A methionine on a strand near the end of the target, an acyl-CoA thioesterase from Alphaproteobacteria, lies where all three helices of a 69-residue minibinder reach the site. Around it are nonpolar side chains, edged by arginines and a glutamate. Every structure and outcome here comes from computation, and no affinity has been measured.

Target sequence: MKKTAHDPASLVRPEYYRIWARDHVRFADMDMFGHCNNKAFATFFEEGRIAFAEACGMALDPGEMGRAMIRNSISYRAEMFLGDEVRIGVALLEMGRGFITLGSALFCGDVCTATEEAVLAFFDRSTKRMCPLPASLRAKLESML

Starting binder: EEEEEEEEEKREEIIKLGDKLIEMMRNGEDIQEVLEKLKEAVNQEKDFTEDDLDFMFDYMFDKLEEEEQ

Computed backbone of the complex, before any changes:
């Protein structure tokens, strides 16, 4: 199933998202200049993907299906600072037979600090082969487009 | 016309990728090696789009389903 092309401007809007995670910038996330290190942004986006998986029921059945990120792109828009509360919005942008594309954004207050588009492929842990999305998961994901 | 030829050449390259992944899976290669091959191909080509991925997965899974029959 293919979707129409998504508009990157939509990713920066908090109302675009229905699935959310929360986190905060820790001391370990800071660089020597007092800003959140760009590497920490990937960790926040990972928390978003966990929340997405829980919303889809994938976290309830992790032993049968594996996921692998095969590509992502992060756009950095604003700095984050020690102690900032971070909200992570996650949305399904596209679903193929063997992959999904997730769009995500980080927010500190009203400011979008970064966006990510990530492509994930799936494999069956028992057969150790790449696999299409199971029908039940596909149906759940279709309701989220 | 040149754009059409480039699209057909790209599709042939994607089919070759799909065939390689199928071969690796048929030979029982570790899933991590299969995934690394996919990542290498997807990130090596600057314009490997989600439409290209969809085409490749459709092709690959159709061929694998034929194998099971």

That methionine is the target's Met130. Each step mutates the running best binder and is compared with it.

Q: What happens with D47P, in the binder's loop before helix 3, and L64M, in helix 3?

A: The design ranks better and becomes the running best. Asp47 had no stable contact, whereas Pro47 grazes the target's Arg71. Leu64 brushed the target's Arg129, and Met64 also reaches Met130. Such light contacts explain little, though proline may stiffen the loop.

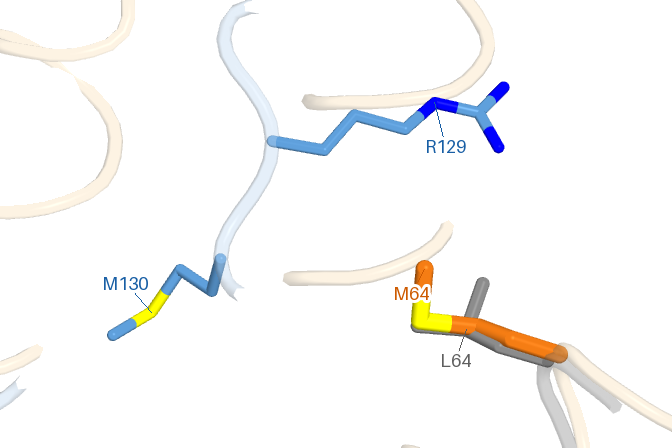
L64M beside Arg129 and Met130, with the old side chain gray, the new one orange and target residues blue. The close-ups each come from a single predicted structure, whose polar contacts are dashed; the discussion ignores those that don't recur across predictions.

Q: How do I15R, K39A and D58N, one in each helix, fare?

A: The ranking hardly moves, so none is kept. Position 15 stays off the interface, and Ala39 rests against the target's Ile70 as lysine did. Asn58 gives up a salt bridge to the target's Arg97, suggesting that this bridge is dispensable.

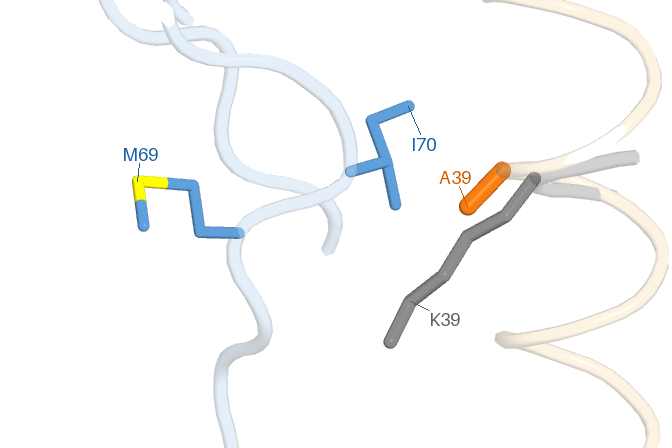
K39A beside the target's Met69 and Ile70.

Q: What about L38T and V42A, both in helix 2?

A: Predicted affinity falls. Leu38 lay against the target's Ile70 and Met130, which the smaller, polar threonine only skims. Ala42 lacks the backbone hydrogen bond that Val42 made to the target's Arg71. Together they probably leave this face underfilled.

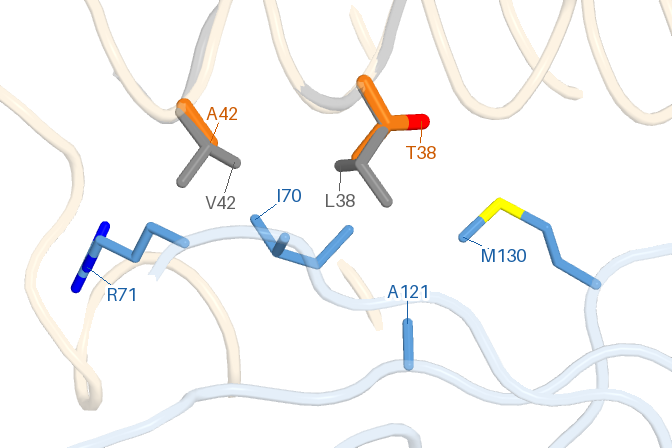
L38T and V42A with the target's Ile70, Arg71 and Met130.

Q: What follows from L35E in helix 2 and D58E in helix 3?

A: The design ranks far worse. Glu58 keeps the salt bridge to the target's Arg97, and Glu35 meets the target's Ala68 and Phe123 as leucine did. The likelier culprit is L35E, since a charge is costly to bury against nonpolar groups.

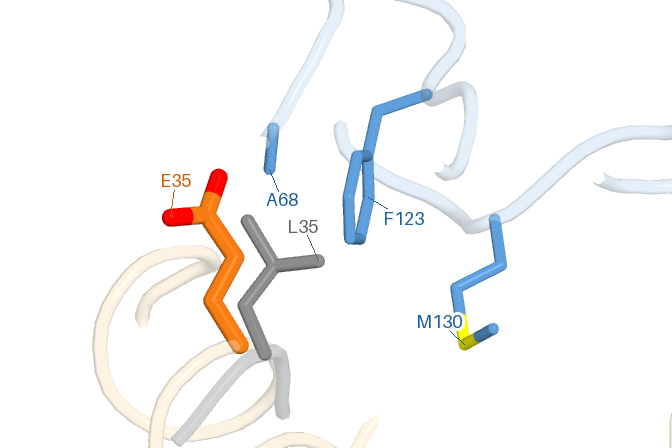
L35E with the target's Ala68, Phe123 and Met130.

Q: And L35F with L38G, in helix 2?

A: This is a much poorer predicted binder, and it cannot be placed reliably on the target. The leucines covered the target's Ala68, Phe123, Ile70 and Met130. A rigid ring may crowd position 35, while glycine removes the side chain at 38 and can destabilize a helix.

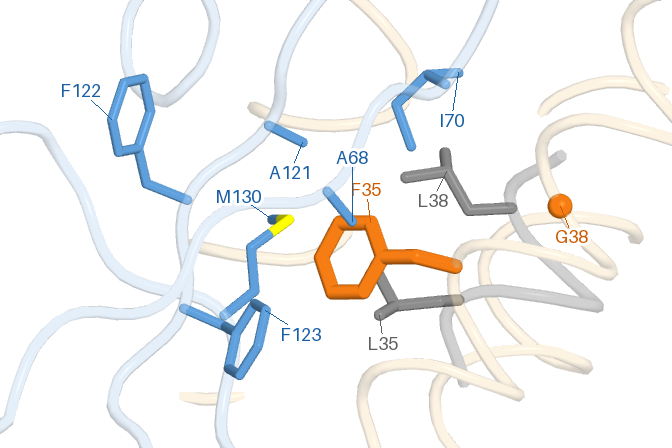
L35F and L38G with the target's Ala68, Ile70, Phe123 and Met130.

Q: How does the binder take N43L in helix 2 and D54Y in helix 3?

A: Predicted affinity drops sharply, and the binding position becomes uncertain. Asn43 donated a hydrogen bond to the backbone of the target's Ile70, which a leucine side chain cannot do. Asp54 touched the target's Met1, and tyrosine may be too bulky there.

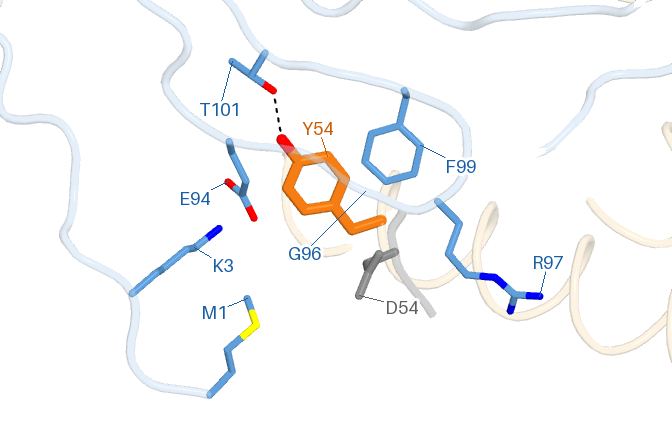
D54Y with the target's Met1, Arg97 and Phe99.

Q: What do P47V in the loop, and D54E and F57Y in helix 3, bring?

A: The design is predicted to bind far more weakly. Val47 loses proline's light touch on the target's Arg71, and position 54 shifts from the target's Met1 to Phe99. Tyr57 keeps phenylalanine's target neighbours, Gly98, Phe99 and Met130, but its hydroxyl may suit that nonpolar spot poorly.

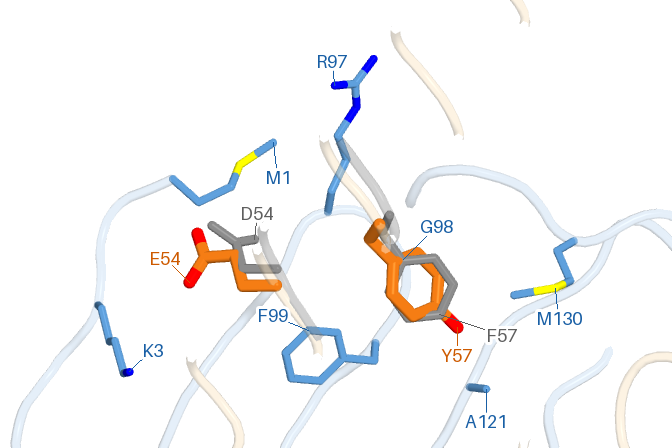
F57Y and D54E with the target's Met1, Gly98, Phe99 and Met130.

Q: What comes of R26N in helix 1, K39A in helix 2 and Q44G in the loop after it?

A: Predicted affinity rises, and all three enter the running best. Arg26 had no lasting contact, but Asn26 hydrogen-bonds to the target's Arg129 and removes a potentially repulsive charge. Ala39 still meets the target's Ile70, and position 44 stays clear of the target. The new bond is a plausible cause, though no variant isolates it.

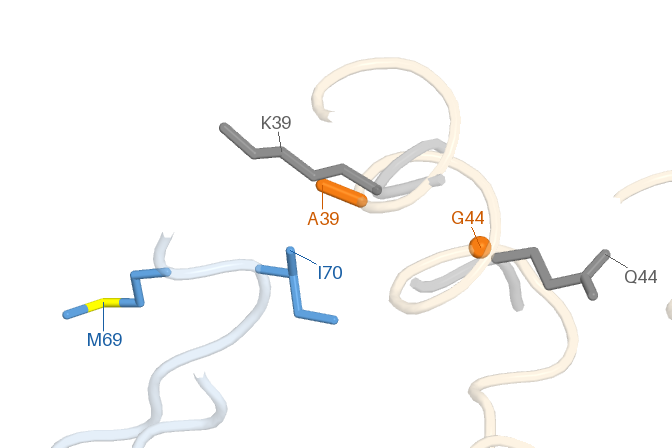
K39A and Q44G, with the target's Met69 and Ile70.

Q: Where do N43Y in helix 2 and E50K in helix 3 lead?

A: The design ranks worse. Tyr43 leans on the target's Arg71 but loses asparagine's hydrogen bonds to it and to the Ile70 backbone. Lys50 ends a like-charge pairing with the target's Glu94, yet gives up contact with Phe99 and a hydrogen bond to Thr101. These losses seem to outweigh any relief.

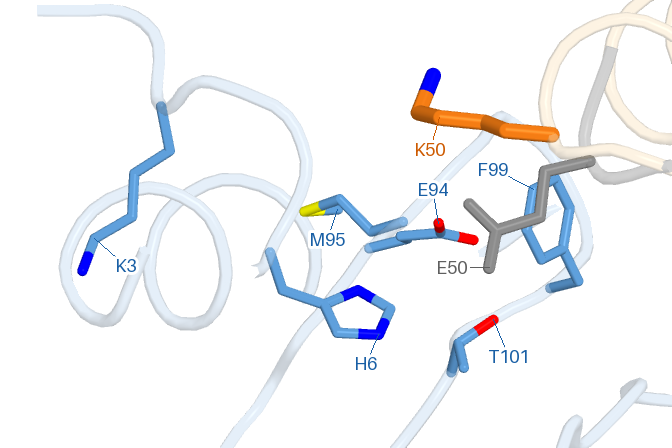
E50K with the target's Glu94, Phe99 and Thr101.

Q: What about E50V, F57I and E65D, all in helix 3?

A: The result is a far poorer predicted binder. Val50 loses the hydrogen bond to the target's Thr101, while Asp65 retains the salt bridge to Arg97. Ile57 only skims the target's Gly98, Phe99 and Met130, suggesting that it cannot fill the ring's place.

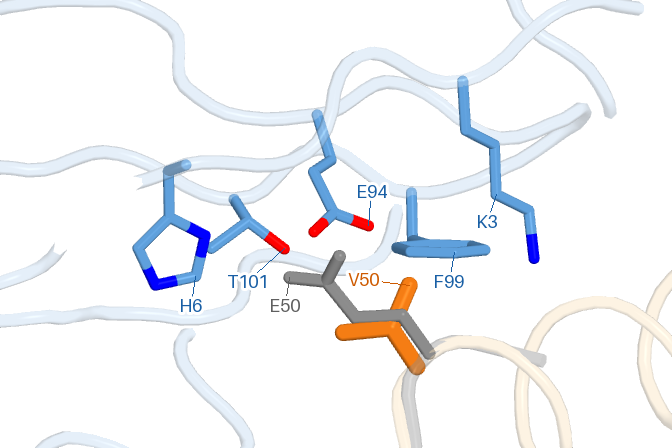
E50V with the target's Glu94, Phe99 and Thr101.

Q: How do V34I in helix 2 and E50I in helix 3 compare?

A: Predicted affinity holds level, and the running best stays. Ile34 touches the target's Met130 as valine did. Ile50 keeps contact with the target's Phe99 while shedding both the Thr101 hydrogen bond and the Glu94 repulsion, changes that may cancel.

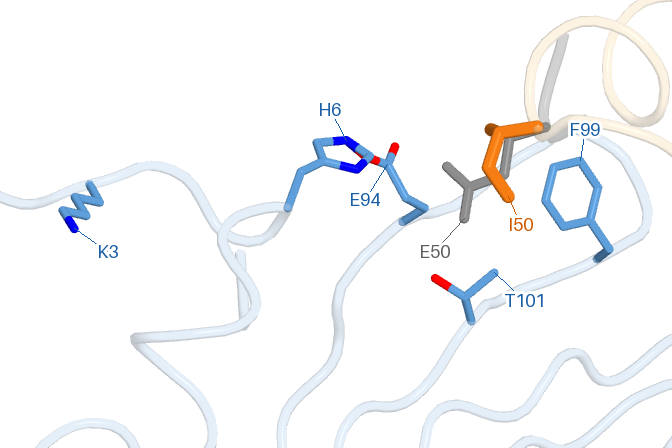
E50I with the target's Glu94, Phe99 and Thr101.

Q: What happens with F48M in the loop, and D58N and E68A in helix 3?

A: The design ranks about the same and is not kept. Met48 preserves the hydrogen bond to the target's Arg71, which uses the binder's backbone. Asn58 swaps the salt bridge to the target's Arg97 for a hydrogen bond, and position 68 remains off the interface.

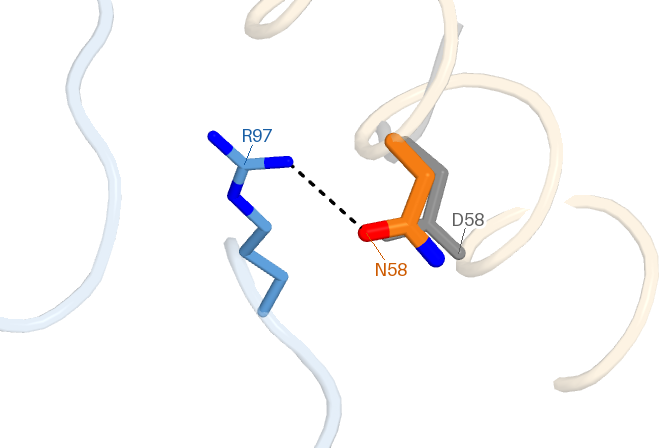
D58N beside the target's Arg97.

Q: And V42E in helix 2 with E50D in helix 3?

A: The binder is predicted to bind more weakly. Both new acids form salt bridges with the target's Arg71, but that arginine loses its hydrogen bonds to Asn43 and the backbone at 42. Asp50 also loses the bond to the target's Thr101 and stays near Glu94. The added charge pairs apparently fail to compensate.

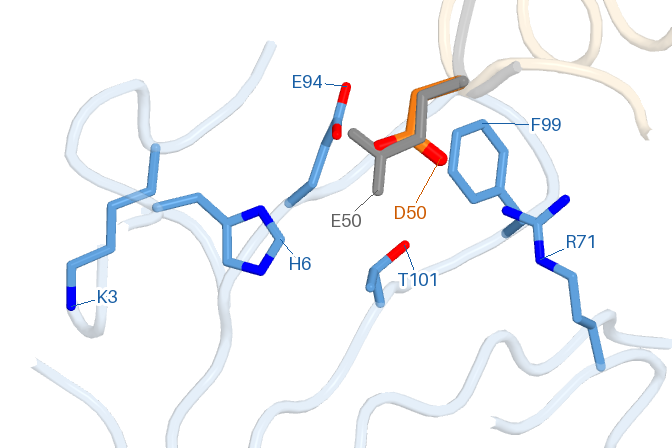
E50D with the target's Arg71, Glu94 and Thr101.

Q: What follows from P47A and F48L in the loop, with E65L in helix 3?

A: Predicted affinity falls. Ala47 and Leu48 keep their predecessors' contacts with the target's Arg71, but the binder's Val42 and Asn43 stop hydrogen-bonding to it. Leu65 cannot form glutamate's salt bridge with the target's Arg97. Either loss could be responsible.

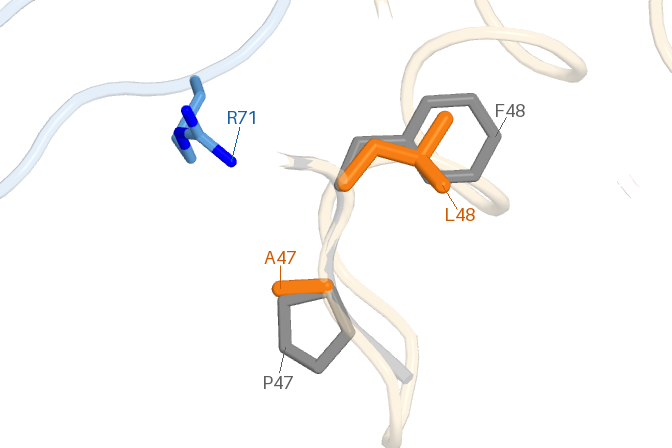
F48L and P47A beside the target's Arg71.

Q: How do L38V and V42I in helix 2 fare with E50H in helix 3?

A: The ranking is essentially unchanged, as is the running best. Val38 still meets the target's Ile70 and Met130, while Ile42 reaches Ile70 and keeps the backbone bond to Arg71. His50 hydrogen-bonds to the target's Glu94 instead of repelling it. Modest nonpolar swaps in helix 2 appear tolerable in this combination.

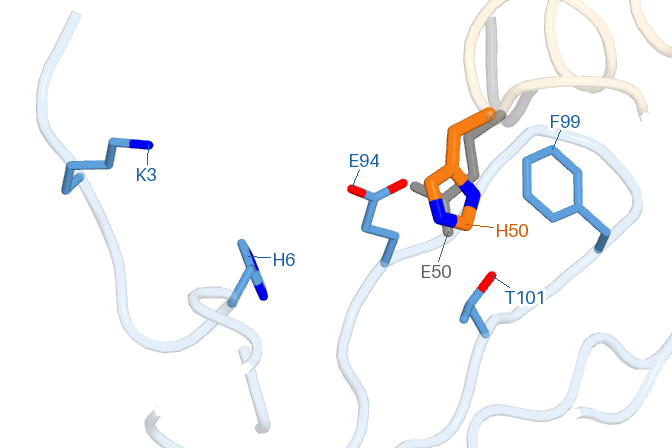
E50H with the target's Glu94, Phe99 and Thr101.

Q: What do P47E in the loop, and M60R and D62N in helix 3, bring?

A: The design ranks much worse, with no dependable placement on the target. Pro47 grazed the target's Arg71, Met60 lay against Met130, and Asp62 paired with Arg97. Putting a charge beside Met130 while neutralizing an acid may suit this arginine-edged patch badly.

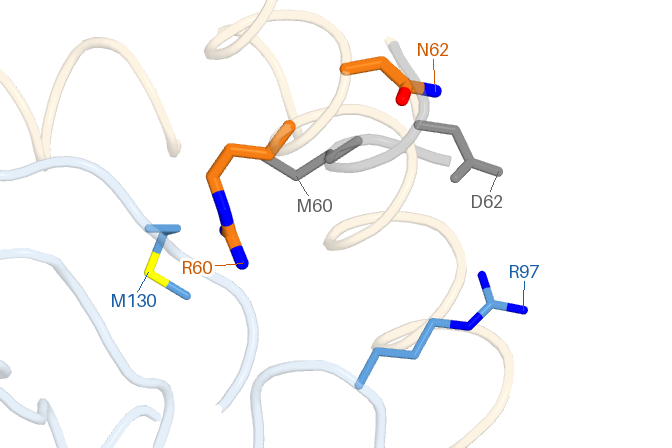
M60R and D62N with the target's Arg97 and Met130.

Q: What about V42I in helix 2 and F57K in helix 3?

A: This is a poorer predicted binder. Ile42 touches the target's Ile70 and Arg71 but lacks the backbone bond. Lys57 keeps only Phe99 of the ring's target contacts, and the binder's Val34 and Leu38 lose Met130. Since V42I was tolerated in another combination, lysine is the likelier cause.

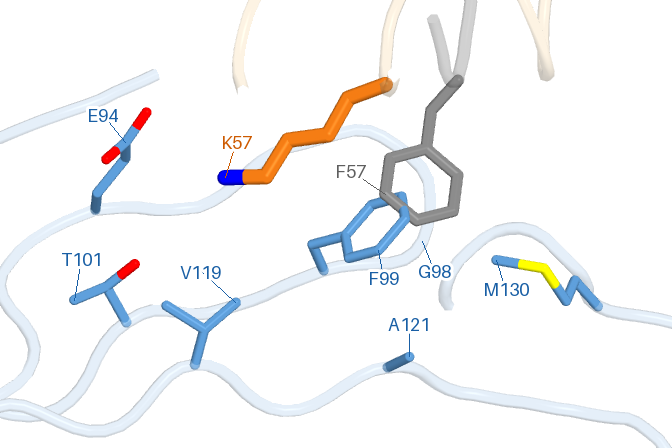
F57K with the target's Gly98, Phe99 and Met130.

The overall best comes from step 8 and carries R26N, K39A, Q44G, D47P and L64M. It ranks far better than the start, and its interface is predicted with confidence.

Final binder: EEEEEEEEEKREEIIKLGDKLIEMMNNGEDIQEVLEKLAEAVNGEKPFTEDDLDFMFDYMFDKMEEEEQ

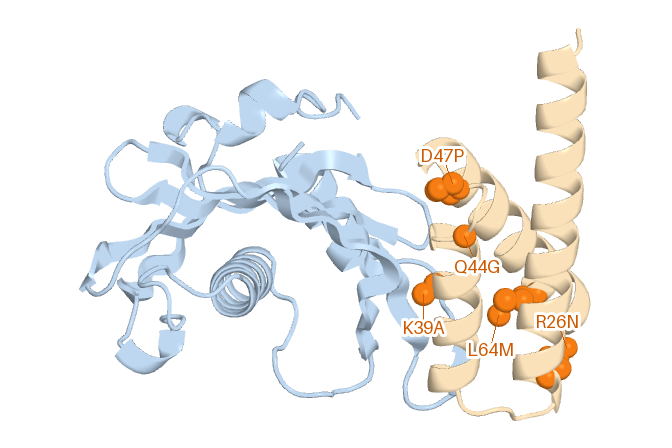
The final complex, with the target pale blue, the binder pale orange and side chains that differ from the start as orange spheres.

The predictions favor a nonpolar binder face over the target's Met130, Ile70, Phe99 and Phe123, though every step combined mutations, so preferences at single positions are inferences. That face has leucine at 35, aliphatic side chains at 38 and 42, phenylalanine at 57 and methionine at 60, supported by Met25, Ile31, Val34 and Phe61.

At the rim, they favor Asn43 bonding to the target's Ile70 backbone and Arg71, Asn26 reaching the target's Arg129, proline in the loop at 47, and acids at 62 and 65 facing the target's Arg97. Position 58 accepts asparagine, and position 50 accepts isoleucine or histidine.

They disfavor charged or polar groups in the nonpolar face, added bulk at 35, very small residues at 38 and 42, and replacing Phe57 or Asn43. New salt bridges to the target's Arg71 appear a poor trade for its existing hydrogen bonds.